Researcher: The target is a NERD domain-containing protein from a Deltaproteobacteria bacterium: MAVRGCGAECAFLESEIVMKQKRPKMHAGDIEIAIAHRYGWRRYFIVPNVHWGLNFWHELDMLVVSPVGWATEIEIKVSASDLKADKKKIHGHRSDRIRQLYFAVPEDLRAKAMELIPERAGLIIVKPDMAPYAYGKTEIVKTPKTNSGARKLNEKELQKLGKLAAMRIWSLKAVVYRQQREKVKLL

The starting binder is a nanobody, numbered sequentially along its chain: QVQLQESGGGLVQPGGSLRLSCAASGLTGSIFNMSWYRQAPGKERELVATTIVVPDVNQYADSVKGRFTISRDNAKNTVSLQMNSLKPEDTAVYYCNLEVLVRGRGVEYWGQGTQVTVSS

Structure prediction before any mutation:
């Protein structure tokens, strides 16, 4: 409520100002977290930034592995230039370990992504969720073609992926701890 | 013991329709994916359609898009495949596949298959 005698006009003007503000910019990390939440990290084995240990010869932004071993690659793009640059990659996101390929982009890139992503790829749109502590909202707007030549990850590959994930947990923990120590020093 | 009961196969003329159904009994755990595969003589088994519980989405092979529709009934642990505008190339044994999460571990179950024959 407008407490200082500002009537319905003030409340209306404040609502108009909020409606006219630009939508918050979605960064790659926001998209990453929203997708991980959508799939559910208790159900799926989800690993960011995979580039070693699985005989993949290209980097990938997120790997989502089903409980029975089927892998989905998710490529995150946050600008039109990012999309155009990806189209030029030699590997083309192809691998016999990847059953499905998705691209994930913010809402404002929907049309451009539909134009530029490979025909075989699916498309996930991620929008901000304005609720406190909410993850972004996701919408699957195009489903991918299944790569019939793909196979499930084997036990050795899953073990390597697990080691990568564990290493990333400790790397992140070290960063968070350092940042918290620096905050304590400033107090 | 988990059992998958497939039904609805048979002989049909080109352009006809069939509806396959697969019901699971004896499940322990939660289903996260239900699929139909098919295998024609001398060919490898191929994915036809899948309905994924999380994220909630249906997917189809290119060869059947627009003609086949997958649906599920979560309460009855049942998946169905409506097959319209059937072609001779659709002739195959069709298999139901369930992917189930049992105490954090993924387990697959397969039906015994039902024959679909599209012939004039």
């Amino acid at each position: 409520m407008a407490v200082r005698g500002c009537g319905a006009e003030c409340a209306f003007l404040e609502s108009e100002i909020v409606m006219k503000q630009k939508r918050p910019k979605m960064h790659a990390g926001d998209i990453e977290i929203a997708i991980a939440h959508r799939y559910g990290w208790r159900r799926y084995f989800i690993v960011p930034n995979v580039h070693w240990g699985l005989n993949f010869w290209h980097e990938l932004d997120m790997l989502v592995v089903s409980p029975v071993g089927w892998a989905t690659e998710i490529e995150i793009k946050v600008s039109a230039s990012d999309l155009k640059a990806d189209k030029k990659k030699i590997h083309g996101h192809r691998s016999d370990r990847i059953r499905q390929l998705y691209f994930a982009v913010p809402e404002d890139l929907r049309a451009k992504a539909m134009e530029l992503i490979p025909e075989r790829a699916g498309l996930i749109i991620v929008k901000p969720d304005m609720a406190p502590y909410a993850y972004g909202k996701t919408e699957i707007v195009k489903t991918p073609k299944t790569n019939s030549g793909a196979r499930k990850l084997n036990e050795k590959e899953l073990q390597k992926l697990g080691k990568l994930a564990a290493m990333r947990i400790w790397s992140l923990k070290a960063v968070v701890y350092r940042q918290q120590r620096e905050k304590v020093k400033l107090l | 013991q988990v059992q998958l009961q497939e039904s609805g196969g048979g002989l049909v003329q080109p352009g006809g329709s069939l509806r396959l159904s697969c019901a699971a009994s004896g499940l322990t755990g939660s289903i996260f994916n239900m699929s139909w595969y098919r295998q024609a003589p001398g060919k490898e088994r191929e994915l036809v359609a899948t309905t994924i519980v999380v994220p909630d989405v249906n997917q189809y092979a290119d060869s059947v898009k627009g003609r086949f529709t997958i649906s599920r009934d979560n309460a009855k642990n049942t998946v169905s495949l409506q097959m319209n505008s059937l072609k001779p190339e659709d002739t195959a044994v069709y298999y139901c596949n369930l992917e189930v999460l049992v105490r954090g571990r993924g387990v697959e179950y397969w039906g015994q298959g039902t024959q679909v024959t599209v012939s004039s």

Where does it sit?

Modeller: All structures and binding effects here come from computation, with nothing measured at the bench. The binder's CDR2 lies against the target's helix residues R38 and Y39, loop residues R43 and Y44, and strand residues Q100, Y102 and I140. CDR1 and CDR3 meet the target's P67–V68 loop, while the framework reaches target R99, K145 and T146.

Researcher: I'm thinking about V to M at position 107 with E to D at 108, in CDR3. V107 grazes target V68, while E108 rests on it and pairs with target K152. Worth it?

Modeller: Probably not; binding is predicted to fall sharply, and no reliable pose emerges. Aspartate keeps the charge but is a carbon shorter, so it may struggle to reach K152. Methionine could also contribute.

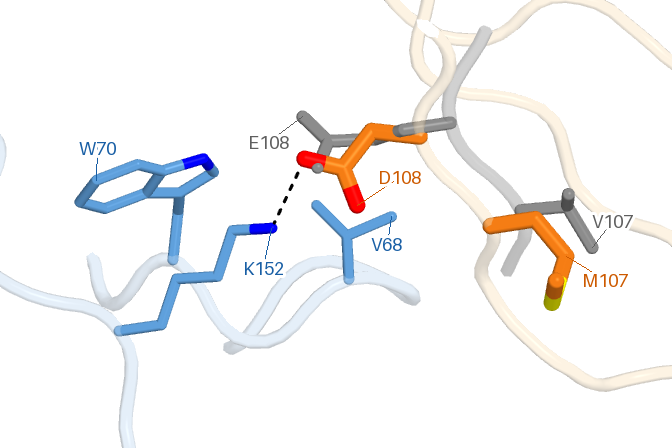
Binder swaps V107M and E108D near target V68, W70 and K152, with old side chains gray, new ones orange and target residues blue. Throughout, dashed lines are the polar contacts of just the one model drawn; some don't hold up in repeat predictions, and the text doesn't count them.

Researcher: Explain what I to D at position 52 with D to P at 56 does. These CDR2 residues only brush target Y44 and R38, respectively.

Modeller: The pair severely impairs predicted binding, leaving no dependable placement. Little direct contact is at stake, so I suspect loop shape: aspartate replaces a hydrophobic side chain, and proline restricts the backbone.

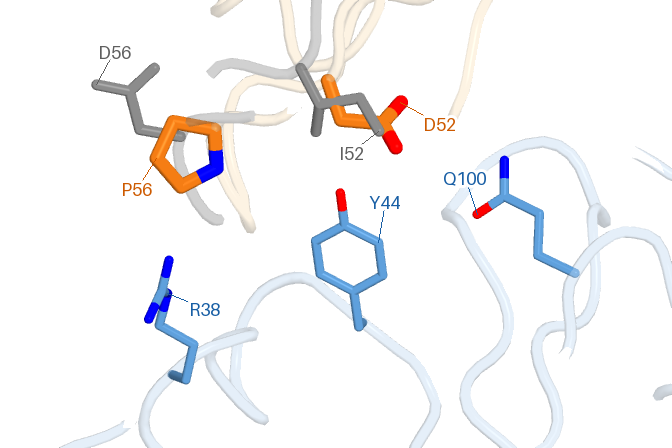
Binder swaps I52D and D56P near target R38, Y44 and Q100.

Researcher: I only have budget for mutants that improve binding. Does D to F at position 56 with E to D at 108 qualify? D56 skims target R38, and E108 has the salt bridge to target K152.

Modeller: It doesn't; predicted binding drops steeply and the pose is uncertain. Shortening 108 is again a suspect, but removing an acid near R38 could matter too.

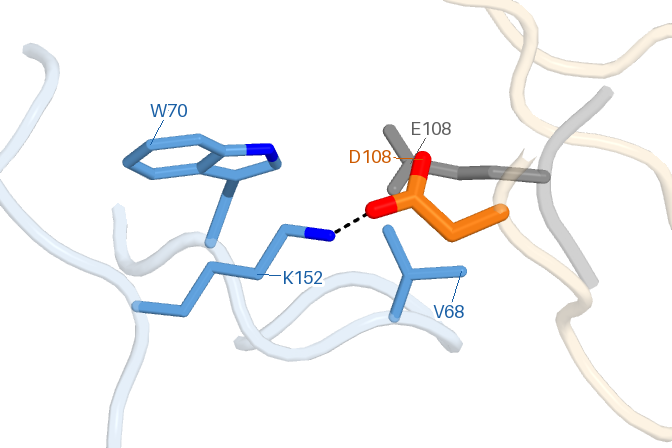
Binder swap E108D beside target V68, W70 and K152.

Researcher: Is V to F at position 57 with V to Y at 107 worthwhile? V57 sits against target I140, and V107 lightly touches target V68.

Modeller: Probably not; a large loss is predicted, with no convincing complex. Either aromatic ring may need more room than its valine leaves.

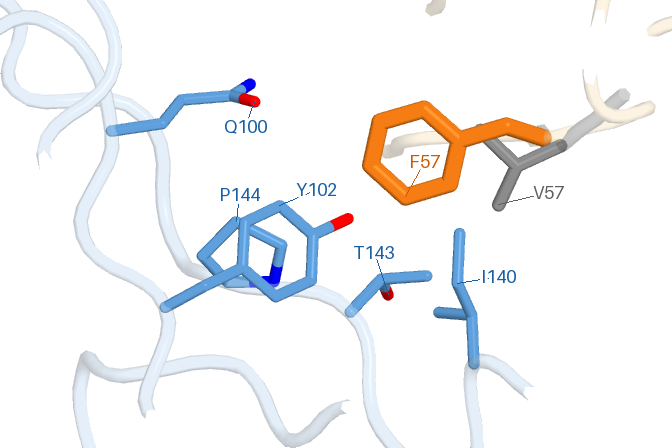
Binder swap V57F, overlaid on the earlier pose, near target Y102, I140 and T143.

Researcher: What does F to P at position 32 with E to R at 108 do? F32, in CDR1, lies against target R43, P67 and V68, and E108 pairs with target K152.

Modeller: It greatly weakens modelled binding, and the binder finds no clear position. Arginine would face K152 with a like charge, while proline may distort CDR1.

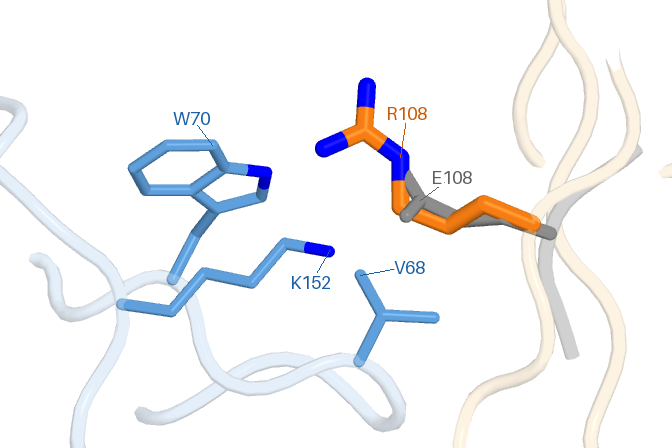
Binder swap E108R, overlaid on the earlier pose, near target V68, W70 and K152.

Researcher: Does S to G at position 30 with V to I at 57 earn a place in my budget? S30 has no lasting target contact, and V57 leans on target I140.

Modeller: It doesn't; computed binding falls a long way, without a trustworthy pose. The contacts don't explain such a large response to such modest swaps.

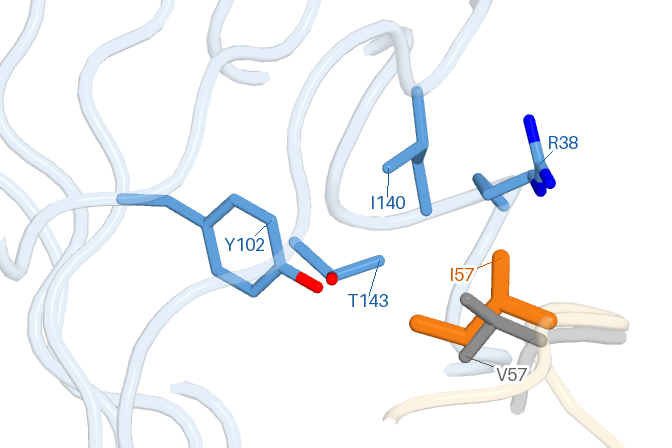
Binder swap V57I among target R38, Y102, I140 and T143.

Researcher: I'm considering F to H at position 32 with L to P at 101. Both old residues touch target P67, and F32 also meets R43 and V68. Worth making?

Modeller: Probably not; binding is expected to be far weaker, and the docking is unresolved. Histidine is more polar than phenylalanine, and proline could reshape CDR3, so either may disturb packing around P67.

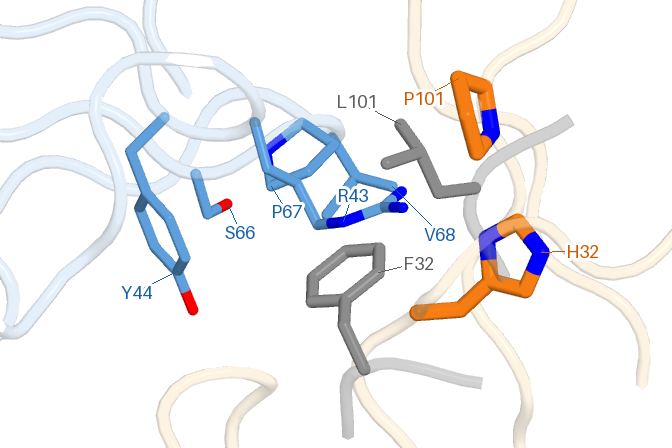
Binder swaps F32H and L101P near target R43, P67 and V68.

Researcher: Explain the effect of S to W at position 30 with V to W at 54. S30 has no regular partner. V54 contacts target R43, and its backbone hydrogen-bonds to target Y44.

Modeller: Predicted binding suffers badly, and no credible pose remains. A broad, rigid tryptophan might crowd the helix edge at 54, though its effect can't be separated from the one at 30.

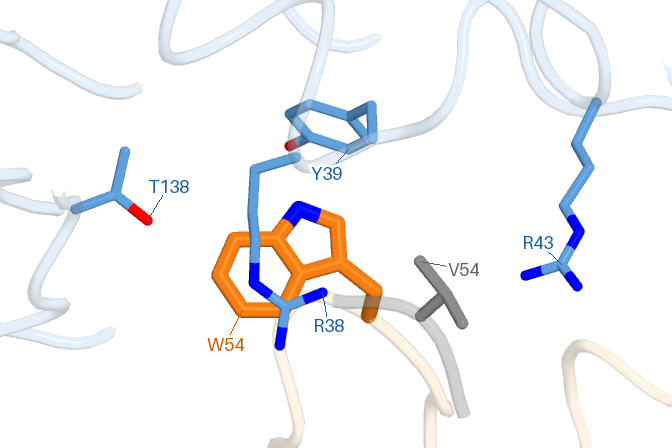
Binder swap V54W near target R38, Y39 and R43.

Researcher: Does N to L at position 58 with G to N at 106 qualify as an improvement? N58 grazes target T143, and G106 skims target P67 and V68.

Modeller: It doesn't; predicted binding goes far down, with no settled placement. Those faint contacts explain little, though CDR3 may need glycine's flexibility. The starting design is still the running best.

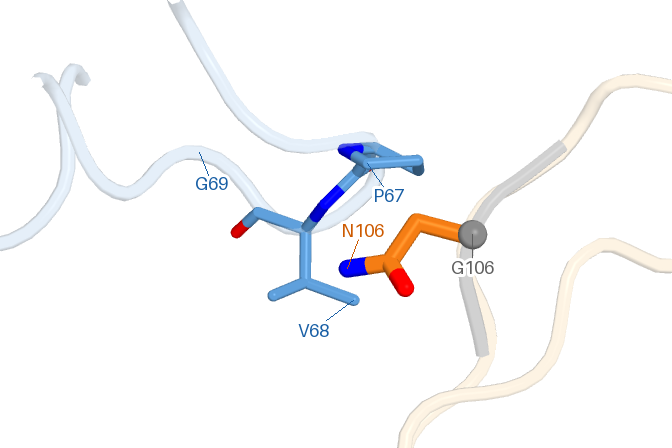
Binder swap G106N, overlaid on the earlier pose, beside target P67, V68 and G69.

Researcher: How about F to A at position 32 with V to R at 54? Both old side chains touch target R43. F32 also covers P67 and V68, and V54 has its backbone bond to Y44. Worth it?

Modeller: Probably, yes. A gain in binding is predicted, and this becomes the running best. A32 keeps only the P67 contact. R54 retains the R43 contact and Y44 bond, lies along target Y39, and hydrogen-bonds to the backbone of target H37 and R38. Arginine's reach and hydrogen-bond donors plausibly suit those carbonyls, although the smaller residue at 32 may help too.

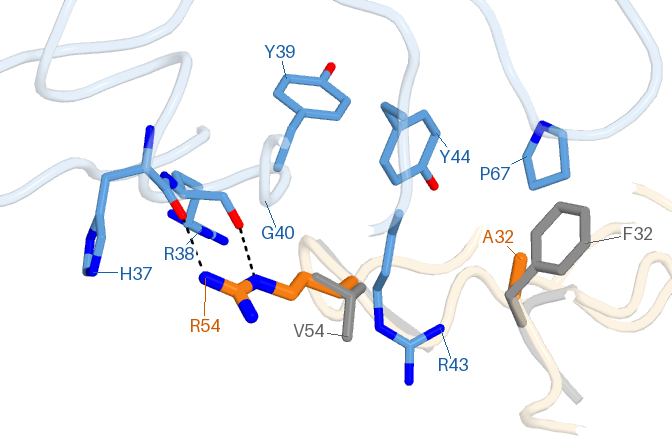
Binder swaps F32A and V54R near target H37, R38, Y39, R43, Y44 and P67.

Researcher: From there, what does A to E at position 32 with P to V at 55 do? A32 touches target P67, and P55 nestles against target R38, Y39 and I140.

Modeller: It impairs predicted binding, so neither swap is kept. E32 holds P67 and adds a salt bridge to target R43. V55 keeps proline's partners and adds a backbone bond to R38. However, binder R54 loses its hydrogen bonds to target H37, R38 and Y44, gaining only packing on Y44. Those losses seem to outweigh the additions.

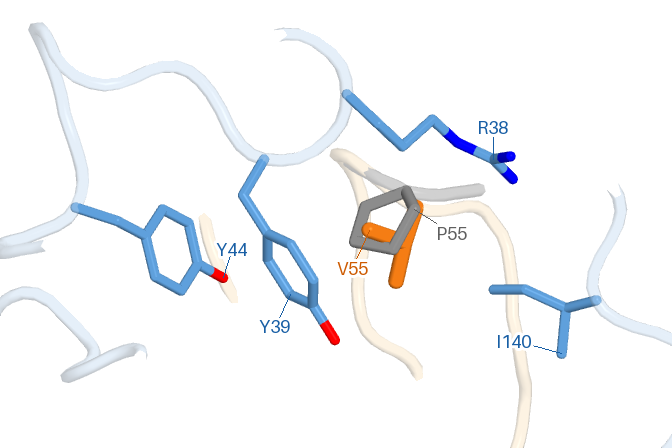
Binder swap P55V among target R38, Y39, Y44 and I140.

Researcher: Would R to N at position 54 with E to T at 99 make my budget? R54 bonds to target H37, R38 and Y44. E99, in CDR3, now hydrogen-bonds to target S66 and W70 and rests on V68.

Modeller: It wouldn't; modelled binding plunges and the pose becomes unreliable. Both replacements are shorter, so two sets of hydrogen bonds may slip out of reach together.

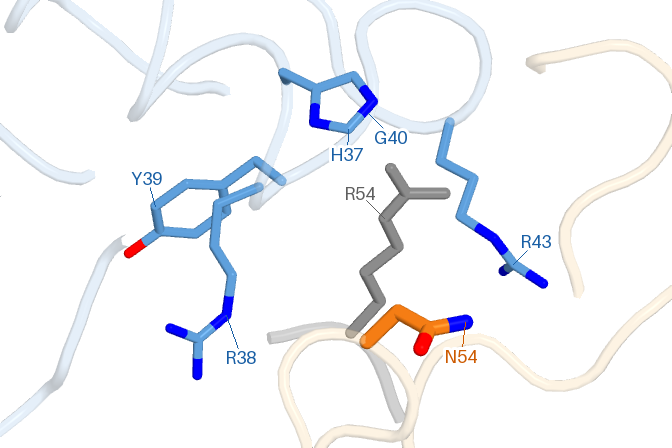
Binder swap R54N, overlaid on the earlier pose, near target H37, R38, Y39 and R43.

Researcher: I'm thinking about R to V at position 54 with P to L at 55. R54 has those hydrogen bonds and touches target Y39 and R43, while P55 meets R38, Y39 and I140. Worth it?

Modeller: Probably, yes. Stronger binding is predicted, making this the running best, with A32, V54 and L55. Both new residues form backbone hydrogen bonds to target R38. V54 sits against target Y39 and Y44, and L55 against Y39 and I140. Binder V57 and Q59 also pick up target T143 and P144, respectively. Leucine offers hydrophobic bulk and the backbone NH that proline lacks, so the pair may seat CDR2 more snugly.

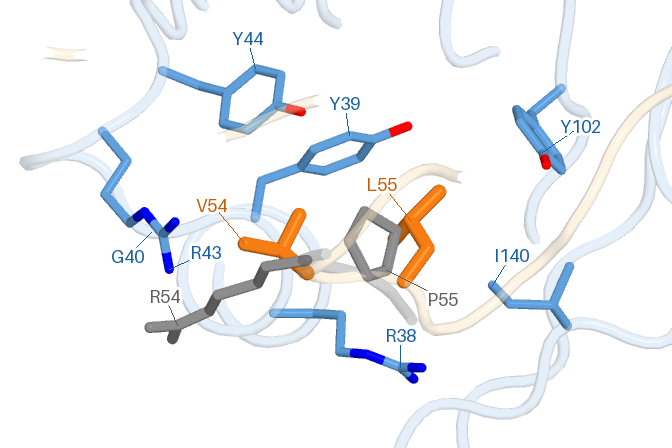
Binder swaps R54V and P55L near target R38, Y39, Y44 and I140.

Researcher: Explain what D to N at position 56 with E to Q at 99 does to that design. D56 brushes target R38, while E99 bonds to target S66 and lies on V68.

Modeller: It sharply reduces predicted binding, with no believable pose. Both swaps preserve size but remove negative charge, which may matter on a site so rich in arginine and lysine.

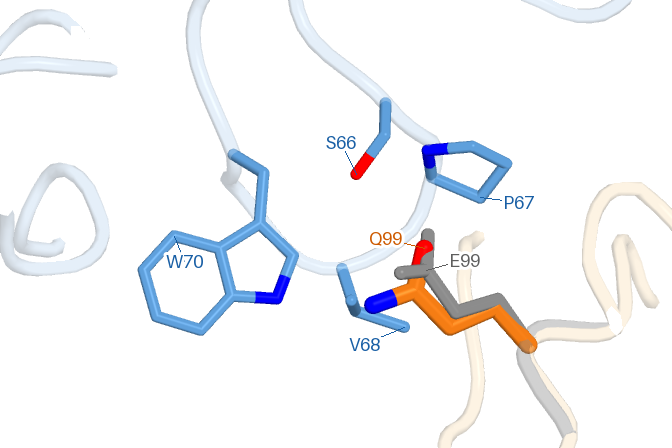
Binder swap E99Q, overlaid on the earlier pose, near target S66, V68 and W70.

Researcher: Does V to T at position 57 with E to K at 99 qualify for my budget? V57 touches target I140 and T143, and E99 accepts the bond from target S66.

Modeller: It doesn't; expected binding is much lower and the placement doubtful. Threonine puts a hydroxyl into a largely hydrophobic contact, and lysine can't accept that hydrogen bond. Either could be responsible.

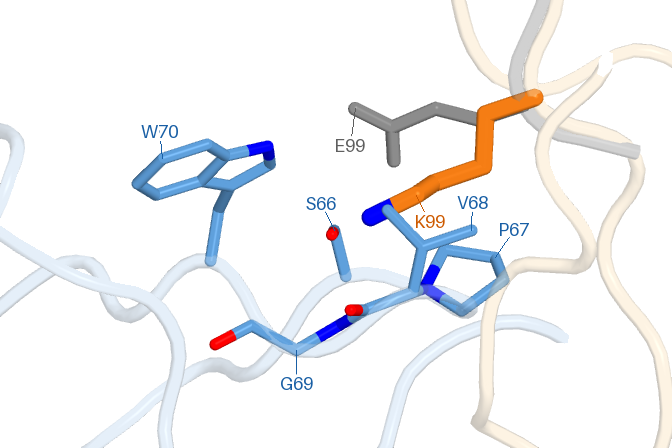
Binder swap E99K, overlaid on the earlier pose, near target S66, V68 and W70.

Researcher: Is L to S at position 55 with E to F at 99 worth trying? L55 bonds to target R38 and rests on Y39 and I140, while E99 meets target S66 and V68.

Modeller: Probably not; a steep decline is predicted, and no pose is dependable. Serine likely leaves the hydrophobic patch uncovered, and phenylalanine's ring offers no comparable bond to S66.

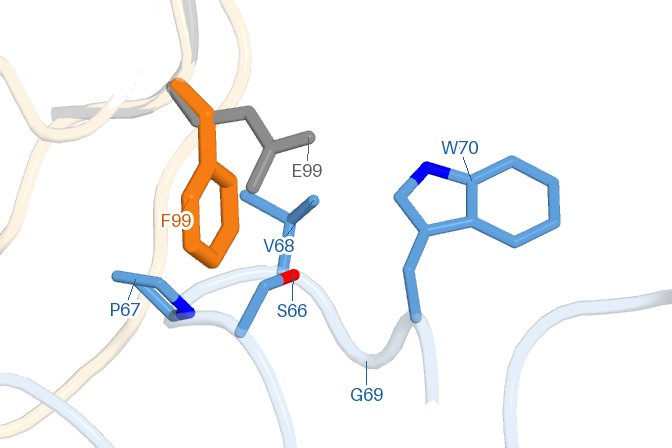
Binder swap E99F, overlaid on the earlier pose, near target S66, V68 and W70.

Researcher: What does L to Q at position 55 with V to R at 107 do? L55 spans target R38, Y39 and I140, and V107 grazes target V68.

Modeller: It heavily impairs predicted binding. Q55 leaves Y39 and I140, hydrogen-bonding to target H37 and touching H37 and R38, while R107 still only skims V68. Binder S30, A32 and I52 gain contacts, but V54 loses its R38 bond and Y44 packing, and framework L47 leaves target T146. Polar glutamine may be shifting the binder off the hydrophobic patch.

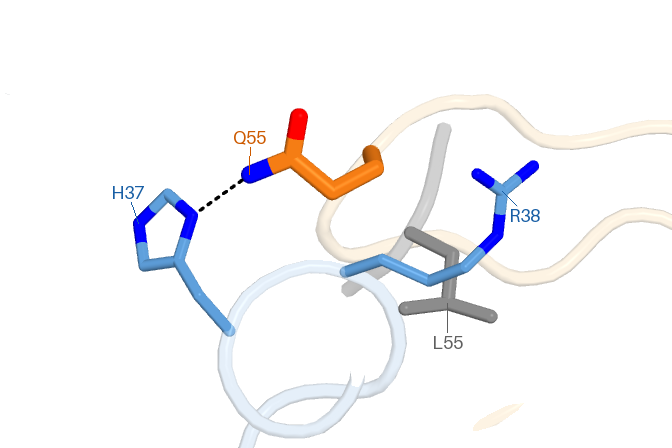
Binder swap L55Q beside target H37 and R38, with the old binder overlaid on the new pose.

Researcher: Does V to R at position 54 with L to F at 55 qualify? Both old residues bond to target R38 and touch Y39, with V54 also on Y44 and L55 on I140.

Modeller: It doesn't; predicted binding goes down greatly. R54 bonds to the backbone of target H37 and touches Y39, G40 and R43. F55 keeps leucine's contacts and extends to target I124 and T138. Binder S30 and A32 gain contacts, but L47, V57 and Q59 lose target T146, T143 and P144, respectively. Arginine featured in an earlier gain, so perhaps the ring, or the two large side chains together, tilts the binder away from that loop.

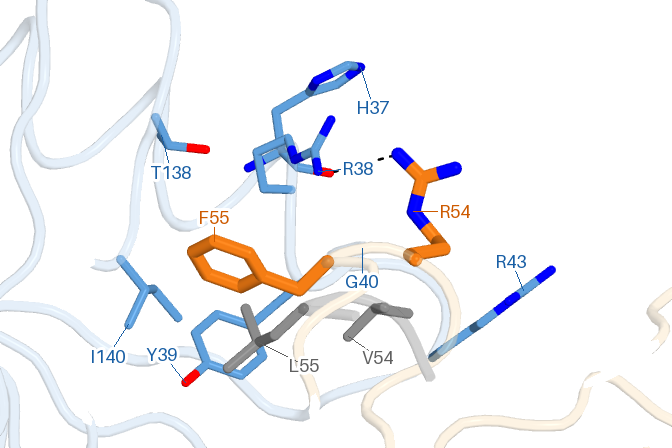
Binder swaps V54R and L55F near target H37, R38, Y39, R43, T138 and I140.

Researcher: Which design is best overall?

Modeller: The one with F to A at position 32 and P to L at 55, with valine restored at 54. It is predicted to bind better than the start, with moderate confidence in its interface. Its sequence is: QVQLQESGGGLVQPGGSLRLSCAASGLTGSIANMSWYRQAPGKERELVATTIVVLDVNQYADSVKGRFTISRDNAKNTVSLQMNSLKPEDTAVYYCNLEVLVRGRGVEYWGQGTQVTVSS

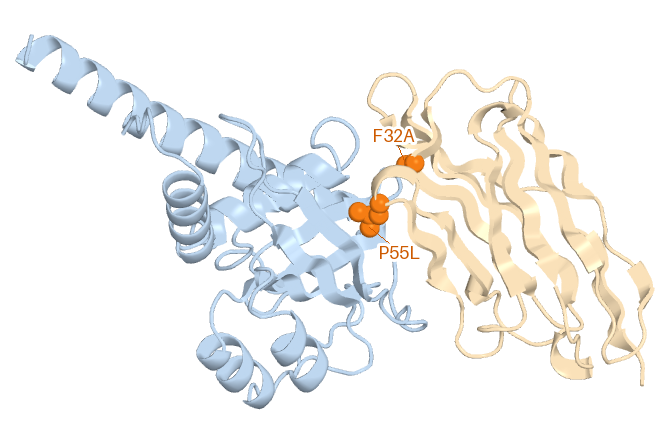
The final complex, with the target pale blue, the binder pale orange and the side chains that differ from the start as orange spheres.

Researcher: So what does this target want from a binder?

Modeller: The predictions favor a compact, hydrophobic CDR2. Binder V54 and L55 cover target Y39, Y44 and I140 while bonding to R38 through the backbone, and V57 rests on I140 and T143. In CDR1, a small alanine at 32 suffices against target P67.

They also favor keeping the binder's polar anchors: E99 to target S66, E108 to K152, D62 to K145, Q59 to Q100 and Y37 to R99. The last three are never varied, so their importance is inferred from contacts alone.

Mutants that alter D56, E99 or E108, put aromatics at 54, 55 or 57, make 55 or 57 polar, or add prolines to the loops all fare poorly in the predictions. Every swap comes paired, so these are cautions rather than verdicts on single residues. An added contact seems to help only when the rest of the interface stays seated.